The target is a DUF2778 domain-containing protein from Snodgrassella. The site considered here is built from loops that present a mixture of basic, polar and hydrophobic side chains, and a 76-residue minibinder faces it with two helices.

Target sequence: MTWTYSQRTGELKHNGRIITIGYAGRGLGYNKPEMEHLANIGPLPKGKYTIIELIESHRTTGKYSLRLLPASNNKMYGRSGFLIHGDNSKRNGTASHGCIILDLIYRKQMWKSNDRQIEVIE

Starting binder sequence: DMEDFLDDAFDVFDKILREVYKRFPKSKYWPELLELMSKNWTKMLKLVDEGNDEGVLKTLKEFTEEFFRIVRKIKQ

Predicted complex (target, then binder):
């Protein structure tokens, strides 16, 4: 059983059901799969990731961030350091430098489910 | 701090970028501008990690000049 996240729609699914809609990427790269190669602009690249750590408090991303480890065969374009974390106080689509932005209740749901596999798709 | 400053600066350039995009969405120079943004933010964030504030400000100045040079090409 796995989670899936769509770069283009922001849809987070679990076992085929839509759970919520987040976002990834910033500016003209906001939710743009074709820009996944652009660090700090496009969403995290397509591929499989493992949720390997809960970061309960992070200086820059706040509470309850989930650390993602890309599978070795993902095409990452030299990009790294991806998380699932919360929005900023502006709530204007600017919190992501490529990371997945989801509300707290859903980050908790993901971690507590013990389903550690997430696939990022177009 | 310097990371917050760069985040705010990104937003300023992004707003300019989006206003230009509304008027000139089909320019062939958009990939060049977006690559410039990506490369320079990667570089500046690394300089922040190294504590090199002077390097950050120098890079931002040079980026700003090049950013507007490409914007002028877009607006042709």
């Amino acid at each position: 059983m796995t989670w899936t996240y769509s770069q283009r729609t922001g849809e987070l699914k679990h076992n085929g059901r839509i759970i919520t809609i987040g976002y990834a990427g910033r500016g003209l790269g906001y939710n743009k799969p074709e820009m996944e190669h652009l660090a700090n602009i496009g969403p995290l690249p397509k591929g499989k990731y493992t949720i390997i750590e809960l970061i309960e408090s992070h200086r820059t991303t706040g509470k309850y961030s989930l650390r993602l480890l890309p599978a070795s065969n993902n095409k990452m374009y030299g990009r790294s350091g991806f998380l699932i974390h919360g929005d900023n106080s502006k709530r204007n689509g600017t919190a992501s430098h490529g990371c997945i932005i989801l509300d707290l209740i859903y980050r908790k749901q993901m971690w507590k489910s013990n389903d550690r596999q997430i696939e990022v798709i177009e | 701090d310097m990371e917050d400053f760069l985040d705010d600066a990104f937003d300023v350039f992004d707003k300019i970028l989006r206003e230009v995009y509304k008027r000139f969405p089909k320019s062939k120079y958009w990939p060049e501008l977006l690559e410039l943004m990506s490369k320079n933010w990667t570089k500046m964030l690394k300089l922040v990690d190294e504590g090199n504030d002077e390097g950050v400000l120098k890079t931002l100045k040079e980026f700003t000049e090049e950013f507007f040079r490409i914007v002028r090409k877009i607006k042709q």

All structures and binding effects below come from calculation, and none from experiment. At the start, binder helix 1 runs past target Arg59, His97, Arg26 and Leu28, while helix 2 meets target Leu28, Met35 and the stretch from Leu38 to Asn40. Each round makes one or more changes to the working design, meaning the best design so far, and is judged against it.

In round 1, the predicted binding outcome for E3H, with the starting design as the point of comparison, is a wash. Binder Glu3, early in helix 1, forms a salt bridge with target Arg59, whereas histidine finds no lasting partner. The ion pair seems to be worth little, as is common for those exposed to water. The starting design is kept.

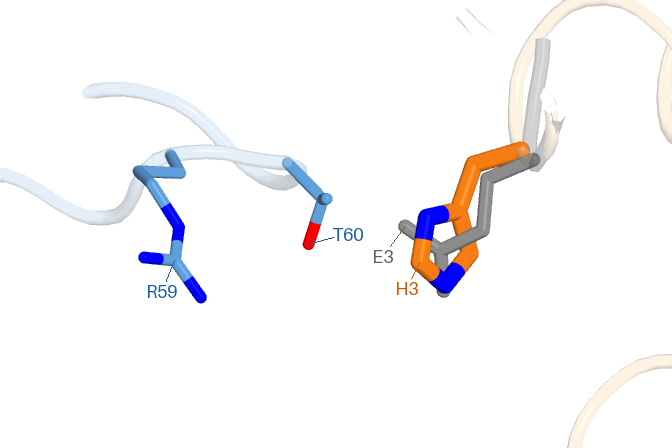
E3H with target Arg59 and Thr60, showing the old side chain in gray, the new one in orange and target residues in blue. Here and below, any dashes link polar atoms that lie close in one sampled model; the text goes by what most predictions agree on, which may be fewer bonds.

In round 2, the D11E+S38G variant is predicted to perform far worse against the target than the working design. Binder Asp11 in helix 1 pairs with target Arg26, and binder Ser38 in helix 2 rests against target Leu38 while hydrogen bonding to the backbone of target Ala39. The variant cannot be placed reliably on the target, so its contacts are unknown. Glycine lacks the hydroxyl and tends to destabilize helices, and glutamate carries its charge farther out. Either could be responsible, and both are dropped.

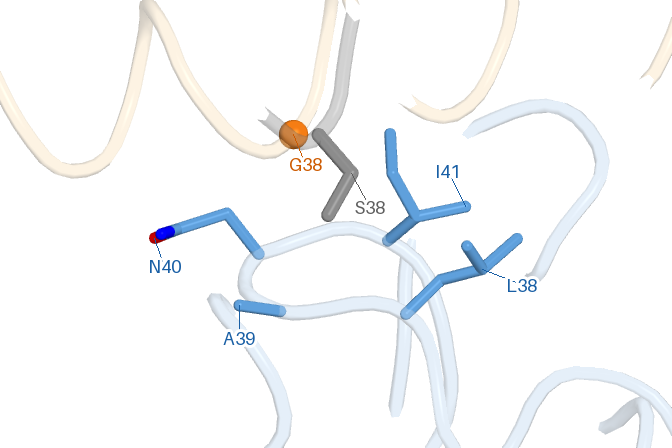
S38G with target Leu38, Ala39, Asn40 and Ile41.

What is modeled in round 3 is E3Y+D7E, and it appears to enhance binding greatly. Binder Tyr3 gives up the salt bridge to target Arg59 and lies against target Thr60. Binder Glu7 loses the aspartate's backbone hydrogen bond to target Arg26, but keeps the salt bridge to that residue and the hydrogen bond to target His97, against which it now also packs.

Farther along helix 1, binder Phe10 moves from target Ile41 to His97, and binder Asp14 gains a salt bridge to target Arg26 and contact with target Gly27. The helix plausibly sits better on these loops, although neither change can be credited alone. Both enter the working design.

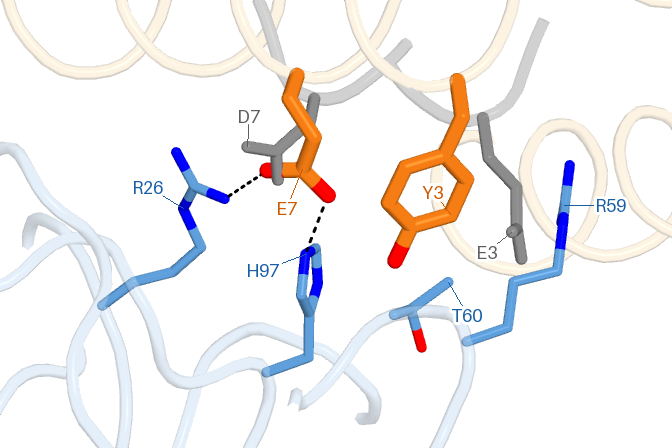
E3Y+D7E with target Arg26, Arg59, Thr60 and His97.

The computed binding verdict for round 4, E7T+R23K in the binder, is that binding worsens. Binder Thr7, short and uncharged, only grazes target Arg26 and His97, which the glutamate engages directly. Binder position 23 makes no persistent contact as arginine or lysine. The lost glutamate interactions are the more visible explanation, though this pair does not isolate them, and a new salt bridge from binder Asp49 to target Arg59 evidently fails to compensate. Neither change is retained.

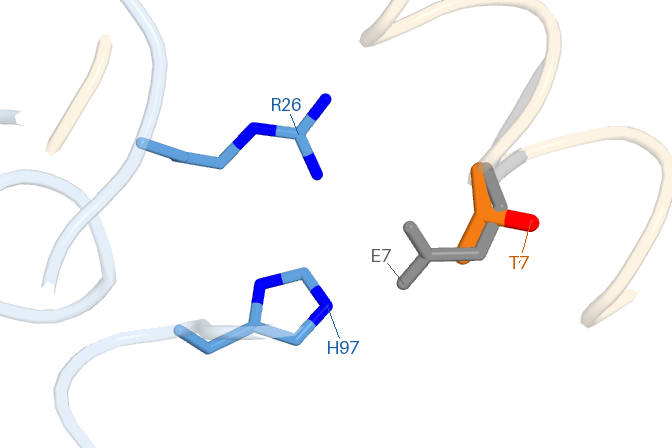
E7T with target Arg26 and His97.

Once D14R+W41D is made in round 5, the binder is expected to grip the target far more loosely than the working design does. Before the changes, binder Asp14 pairs with target Arg26 and touches Gly27, while binder Trp41 in helix 2 lies against target Arg26 and Ile41. No dependable arrangement emerges for the variant, which is discarded. Placing a positive charge beside an arginine and replacing a large ring with a small acid are both plausible causes.

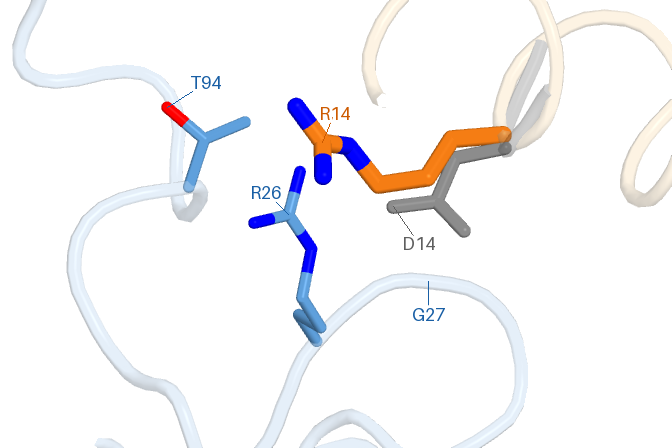
D14R with target Arg26, Gly27 and Thr94, the variant being superimposed on the earlier design's pose.

Round 6 places W30D in the binder, which is predicted to leave binding about as it is. Binder Trp30 in helix 2 touches target Leu28, and aspartate has no stable contact. Helix 1 also adjusts: binder Asp11 and Asp14 lose salt bridges to target Lys90 and Arg26, respectively, and binder Phe10 returns from target His97 to Ile41. Meanwhile, hydrogen bonds involving backbone link binder Glu7 to target Arg26 and binder Asp14 to target Leu28. These exchanges may roughly cancel. The working design keeps Trp30.

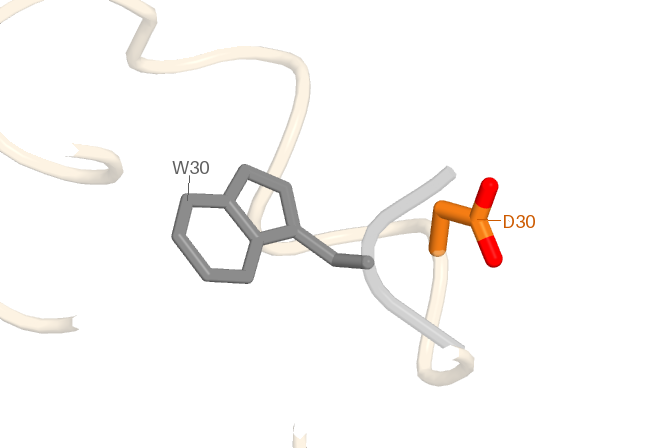
W30D, with the old binder superimposed on the new pose and no target residue near enough to be drawn.

In round 7, the predicted outcome for L17A, relative to the working design, is a gain. Binder Leu17 in helix 1 packs against target Leu28, which alanine hardly reaches. The contacts do not explain why less packing helps. Leucine may crowd a spot that other binder side chains already surround, or alanine's strong preference for helices may contribute. L17A is carried forward.

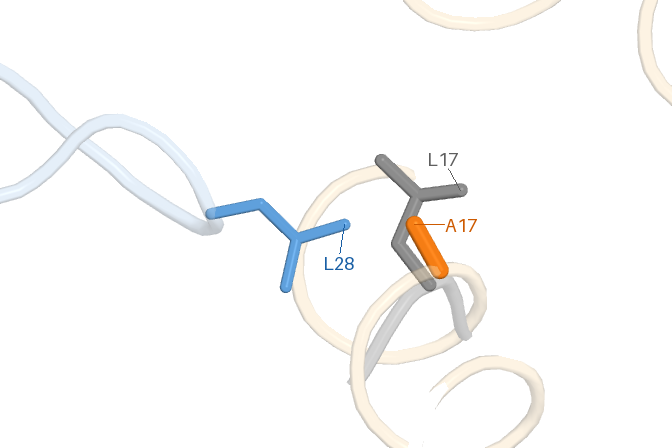
L17A with target Leu28.

Against the target, the V12I+A17L variant of round 8 performs worse in the model than the working design. Binder position 12 has no regular target contact with either side chain, and the restored Leu17 again presses on target Leu28. The result agrees with the previous round in favoring the smaller residue at binder position 17, although a contribution from V12I cannot be excluded. The working design is unchanged.

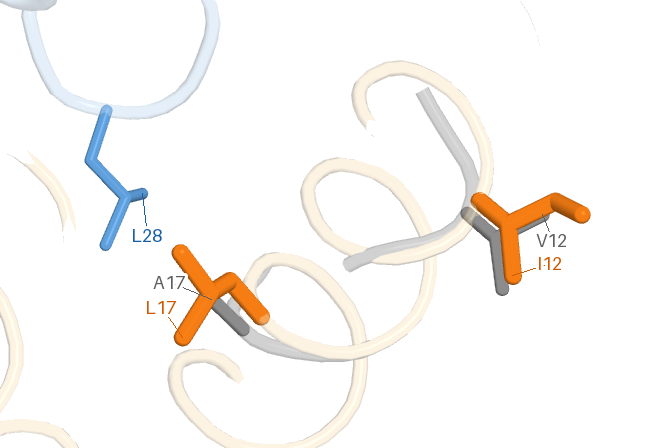
V12I+A17L with target Leu28.

Round 9 models D8Q+R18V, both in helix 1, and the pair appears to leave binding unaffected. Binder Gln8 forfeits the aspartate's salt bridge to target Lys90. Binder Val18 settles against target Gly27 and Leu28, which the arginine only skims. Binder Ala17 also closes on target Leu28, while binder Glu35 parts from target Leu38. Added nonpolar contact may offset the lost ion pair, or neither may matter much. The pair is not adopted.

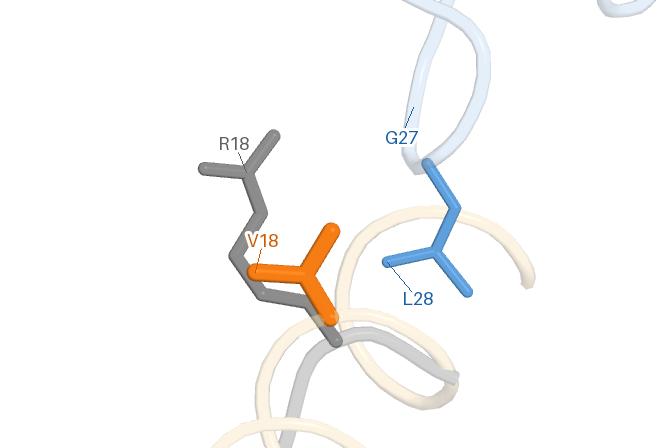
R18V with target Gly27 and Leu28.

For R18N+T42F in round 10, the computed verdict is much worsened binding. Binder Asn18 stays as marginal to target Gly27 and Leu28 as the arginine. In helix 2, binder Thr42 hydrogen bonds to target Asn40, whereas phenylalanine has no hydroxyl and makes only glancing contact with target Ala39 and Asn40. Binder Met37 also loses contact with target Ile41. Replacing a small polar partner with a bulky ring is the likelier cause, but it is not tested alone. Both changes are set aside.

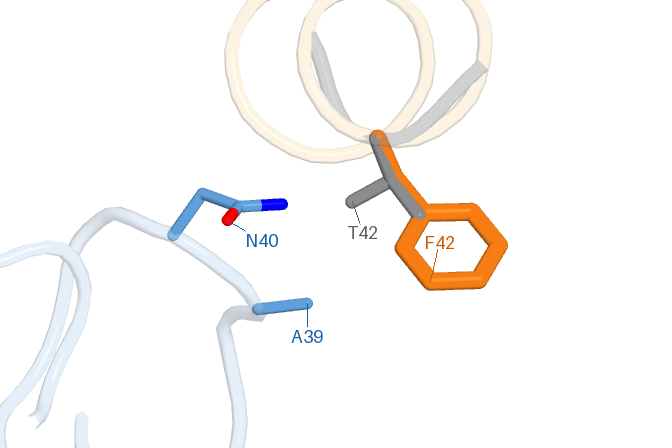
T42F with target Ala39 and Asn40.

With D1Y+E35K made in round 11, the binder is predicted to hold the target more loosely than the working design does. Binder Asp1, in the terminal loop, just brushes target Arg59, and tyrosine has no steady partner. Binder Glu35 in helix 2 lies against target Leu38, which lysine scarcely meets, and binder Met37 again leaves target Ile41. Removing two acids and adding a base may also be unfavorable near a site with several basic residues. Neither change is kept.

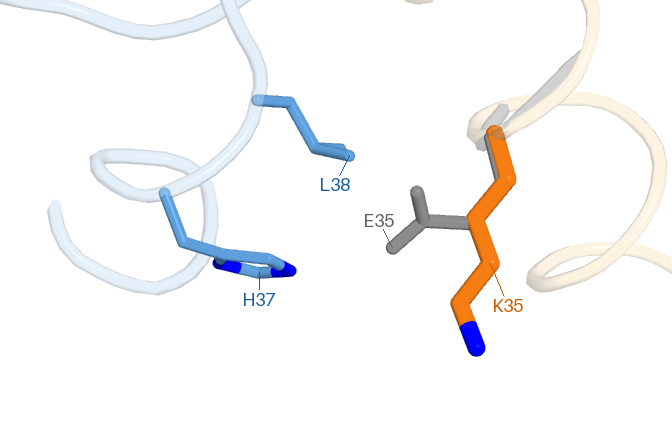
E35K with target His37 and Leu38.

Round 12 puts Y21V+S38A in the binder, which sharply weakens predicted binding. Binder Val21 in helix 1 retains little of the tyrosine's contact with target Leu28. Binder Ala38 still touches target Leu38 but cannot make serine's hydrogen bond to the target Ala39 backbone. Binder Phe10 and Ala17 gain contact with target Arg26 and Leu28, respectively, while binder Met37 loses target Ile41. As in round 2, a large loss accompanies removal of the serine hydroxyl, suggesting that it matters, though a second change is present each time. The variant is dropped.

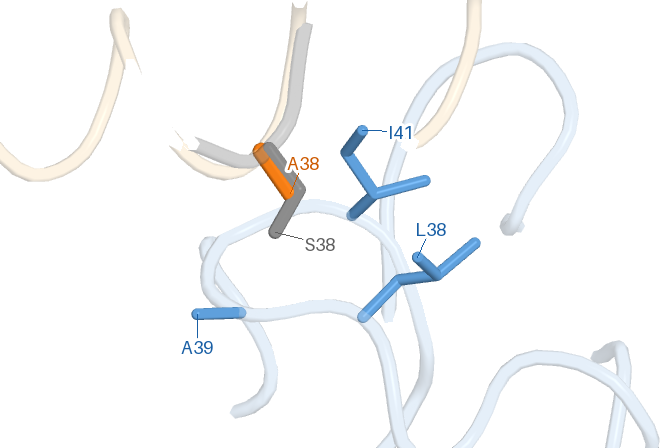
S38A with target Leu38, Ala39 and Ile41.

In round 13, the modeled outcome for Y3F+D4N, compared with the working design, is essentially even. Binder Phe3 rests on target Thr60 as tyrosine does, suggesting that the ring supplies this contact without needing the hydroxyl. Binder position 4 has no consistent partner as either acid or amide. The working design keeps Tyr3 and Asp4.

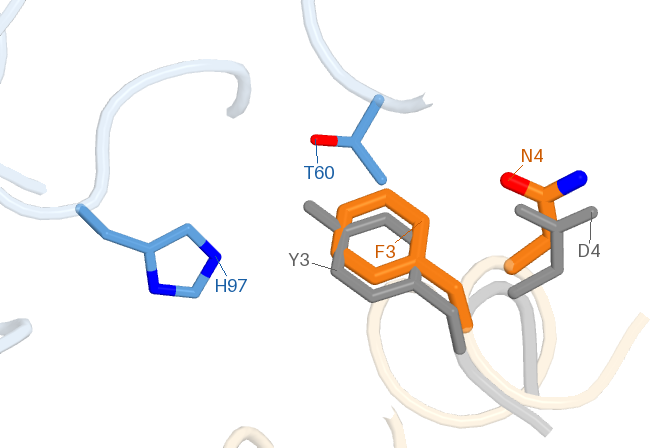
Y3F+D4N with target Thr60 and His97.

The Y21R variant of round 14 is computed to perform on par with the working design. Binder Arg21 packs against target Leu28 just as the tyrosine does, presumably through the nonpolar stretch of its long side chain. An aromatic ring therefore seems unnecessary here, but with no gain the tyrosine stays.

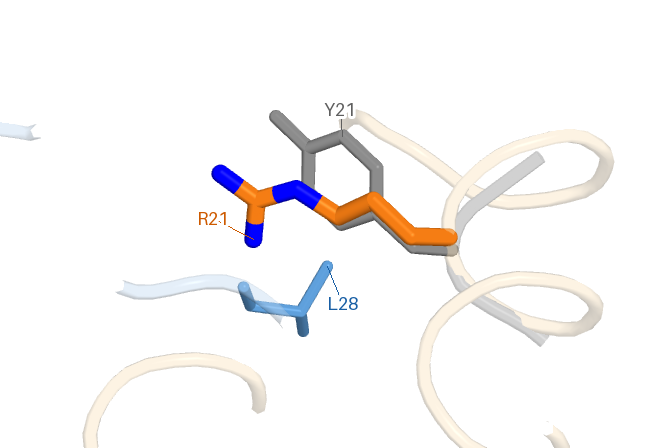
Y21R with target Leu28.

Modeled in round 15 is R18I+W41Y, which appears to enhance binding. Binder Ile18 turns the arginine's faint contact with target Gly27 and Leu28 into packing, and binder Tyr41 preserves the tryptophan's contacts with target Arg26 and Ile41. Binder Phe10, Ala17 and Leu45 gain contact with target Arg26, Leu28 and His97, respectively. Binder Met37 leaves target Ile41 here too, so that loss alone is unlikely to explain the earlier setbacks.

Isoleucine plausibly suits the nonpolar patch, and the smaller ring may let its neighbors approach the target, but their shares cannot be separated. Both changes join the working design.

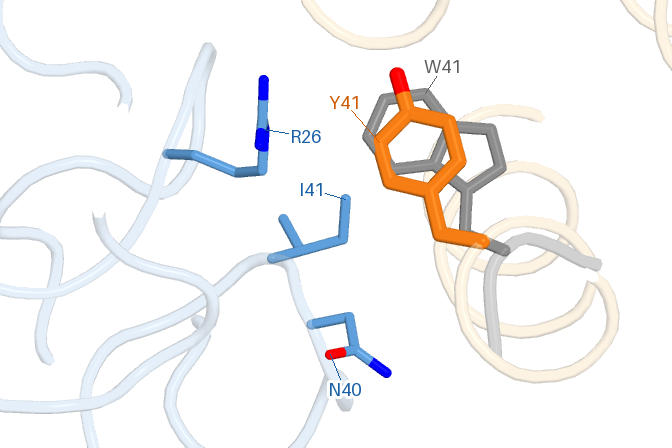
W41Y with target Arg26, Asn40 and Ile41.

The predicted verdict for round 16, E7T in the binder, is that binding holds steady. Threonine again gives up the glutamate's salt bridge to target Arg26 and hydrogen bond to target His97. However, binder Tyr3 now hydrogen bonds to that histidine, and binder Asp49 pairs with target Arg59. The contrast with round 4 may reflect the new hydrogen bond, the changes adopted since then or the absence of R23K. Binder Glu7 is retained, though it appears dispensable in this setting.

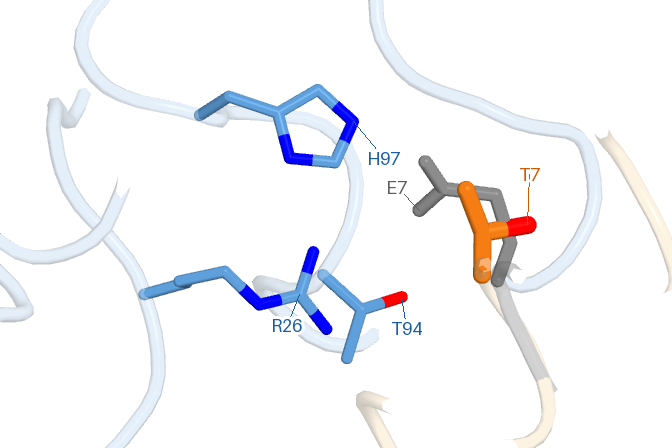
E7T with target Arg26, Thr94 and His97.

Once Y21F is made in round 17, the binder is expected to grip the target about as tightly as the working design does. Binder Phe21 maintains the contact with target Leu28, so the hydroxyl seems to add little. Together with the arginine and valine variants, this suggests that the position mainly calls for enough length to reach the leucine. The change is not taken up.

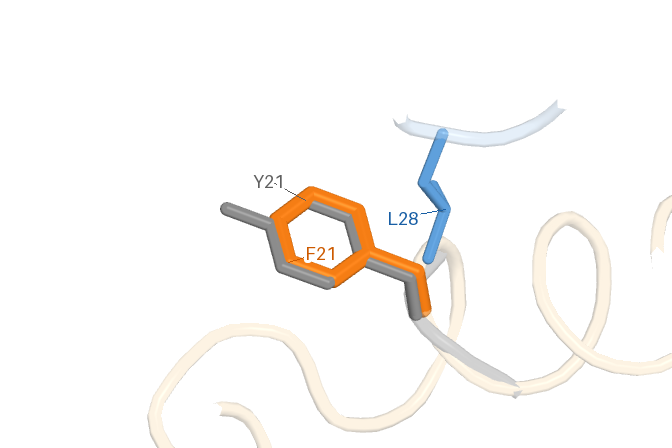
Y21F with target Leu28.

The best design overall is that of round 15, which carries E3Y+D7E+L17A+R18I+W41Y. It is predicted to bind far better than the start, and its interface is modeled with confidence.

Final binder sequence: DMYDFLEDAFDVFDKIAIEVYKRFPKSKYWPELLELMSKNYTKMLKLVDEGNDEGVLKTLKEFTEEFFRIVRKIKQ

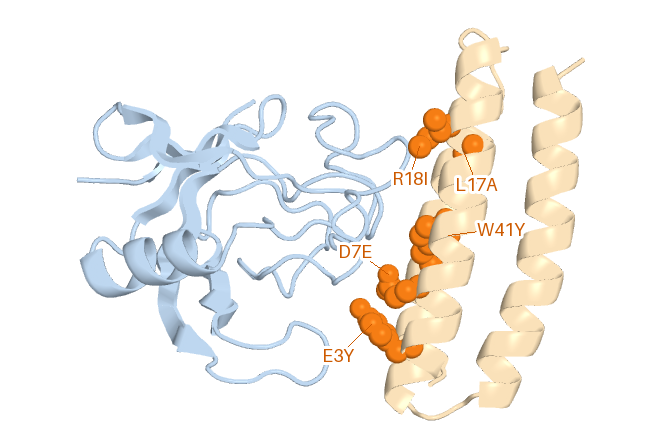
The whole final complex, with the target in pale blue, the binder in pale orange and side chains that differ from the start as orange spheres.

The predictions favor a binder that meets the basic part of this site with acids and aromatic rings. Binder Glu7, Asp11 and Asp14 pair with target Arg26, binder Phe10 and Tyr41 pack against it, and binder Asp8 and Asp11 engage target Lys90. Some of these salt bridges can be given up without evident cost. Tyrosine or phenylalanine serves at binder position 3, against target Thr60. Around target Leu28, the favored binder arrangement is a small alanine at 17, a branched hydrophobic residue at 18 and a long or aromatic side chain at 21, with Leu34 alongside and Trp30 optional. On helix 2, the predictions favor small hydroxyl-bearing residues, Ser38 and Thr42, which hydrogen bond to the target's Ala39 backbone and Asn40.

They argue against leucine at binder position 17. On evidence from paired changes only, they also disfavor removing the hydroxyl at binder position 38 or 42, replacing the acid at 14 or 35 with a base, and exchanging the ring at 41 for a small acid.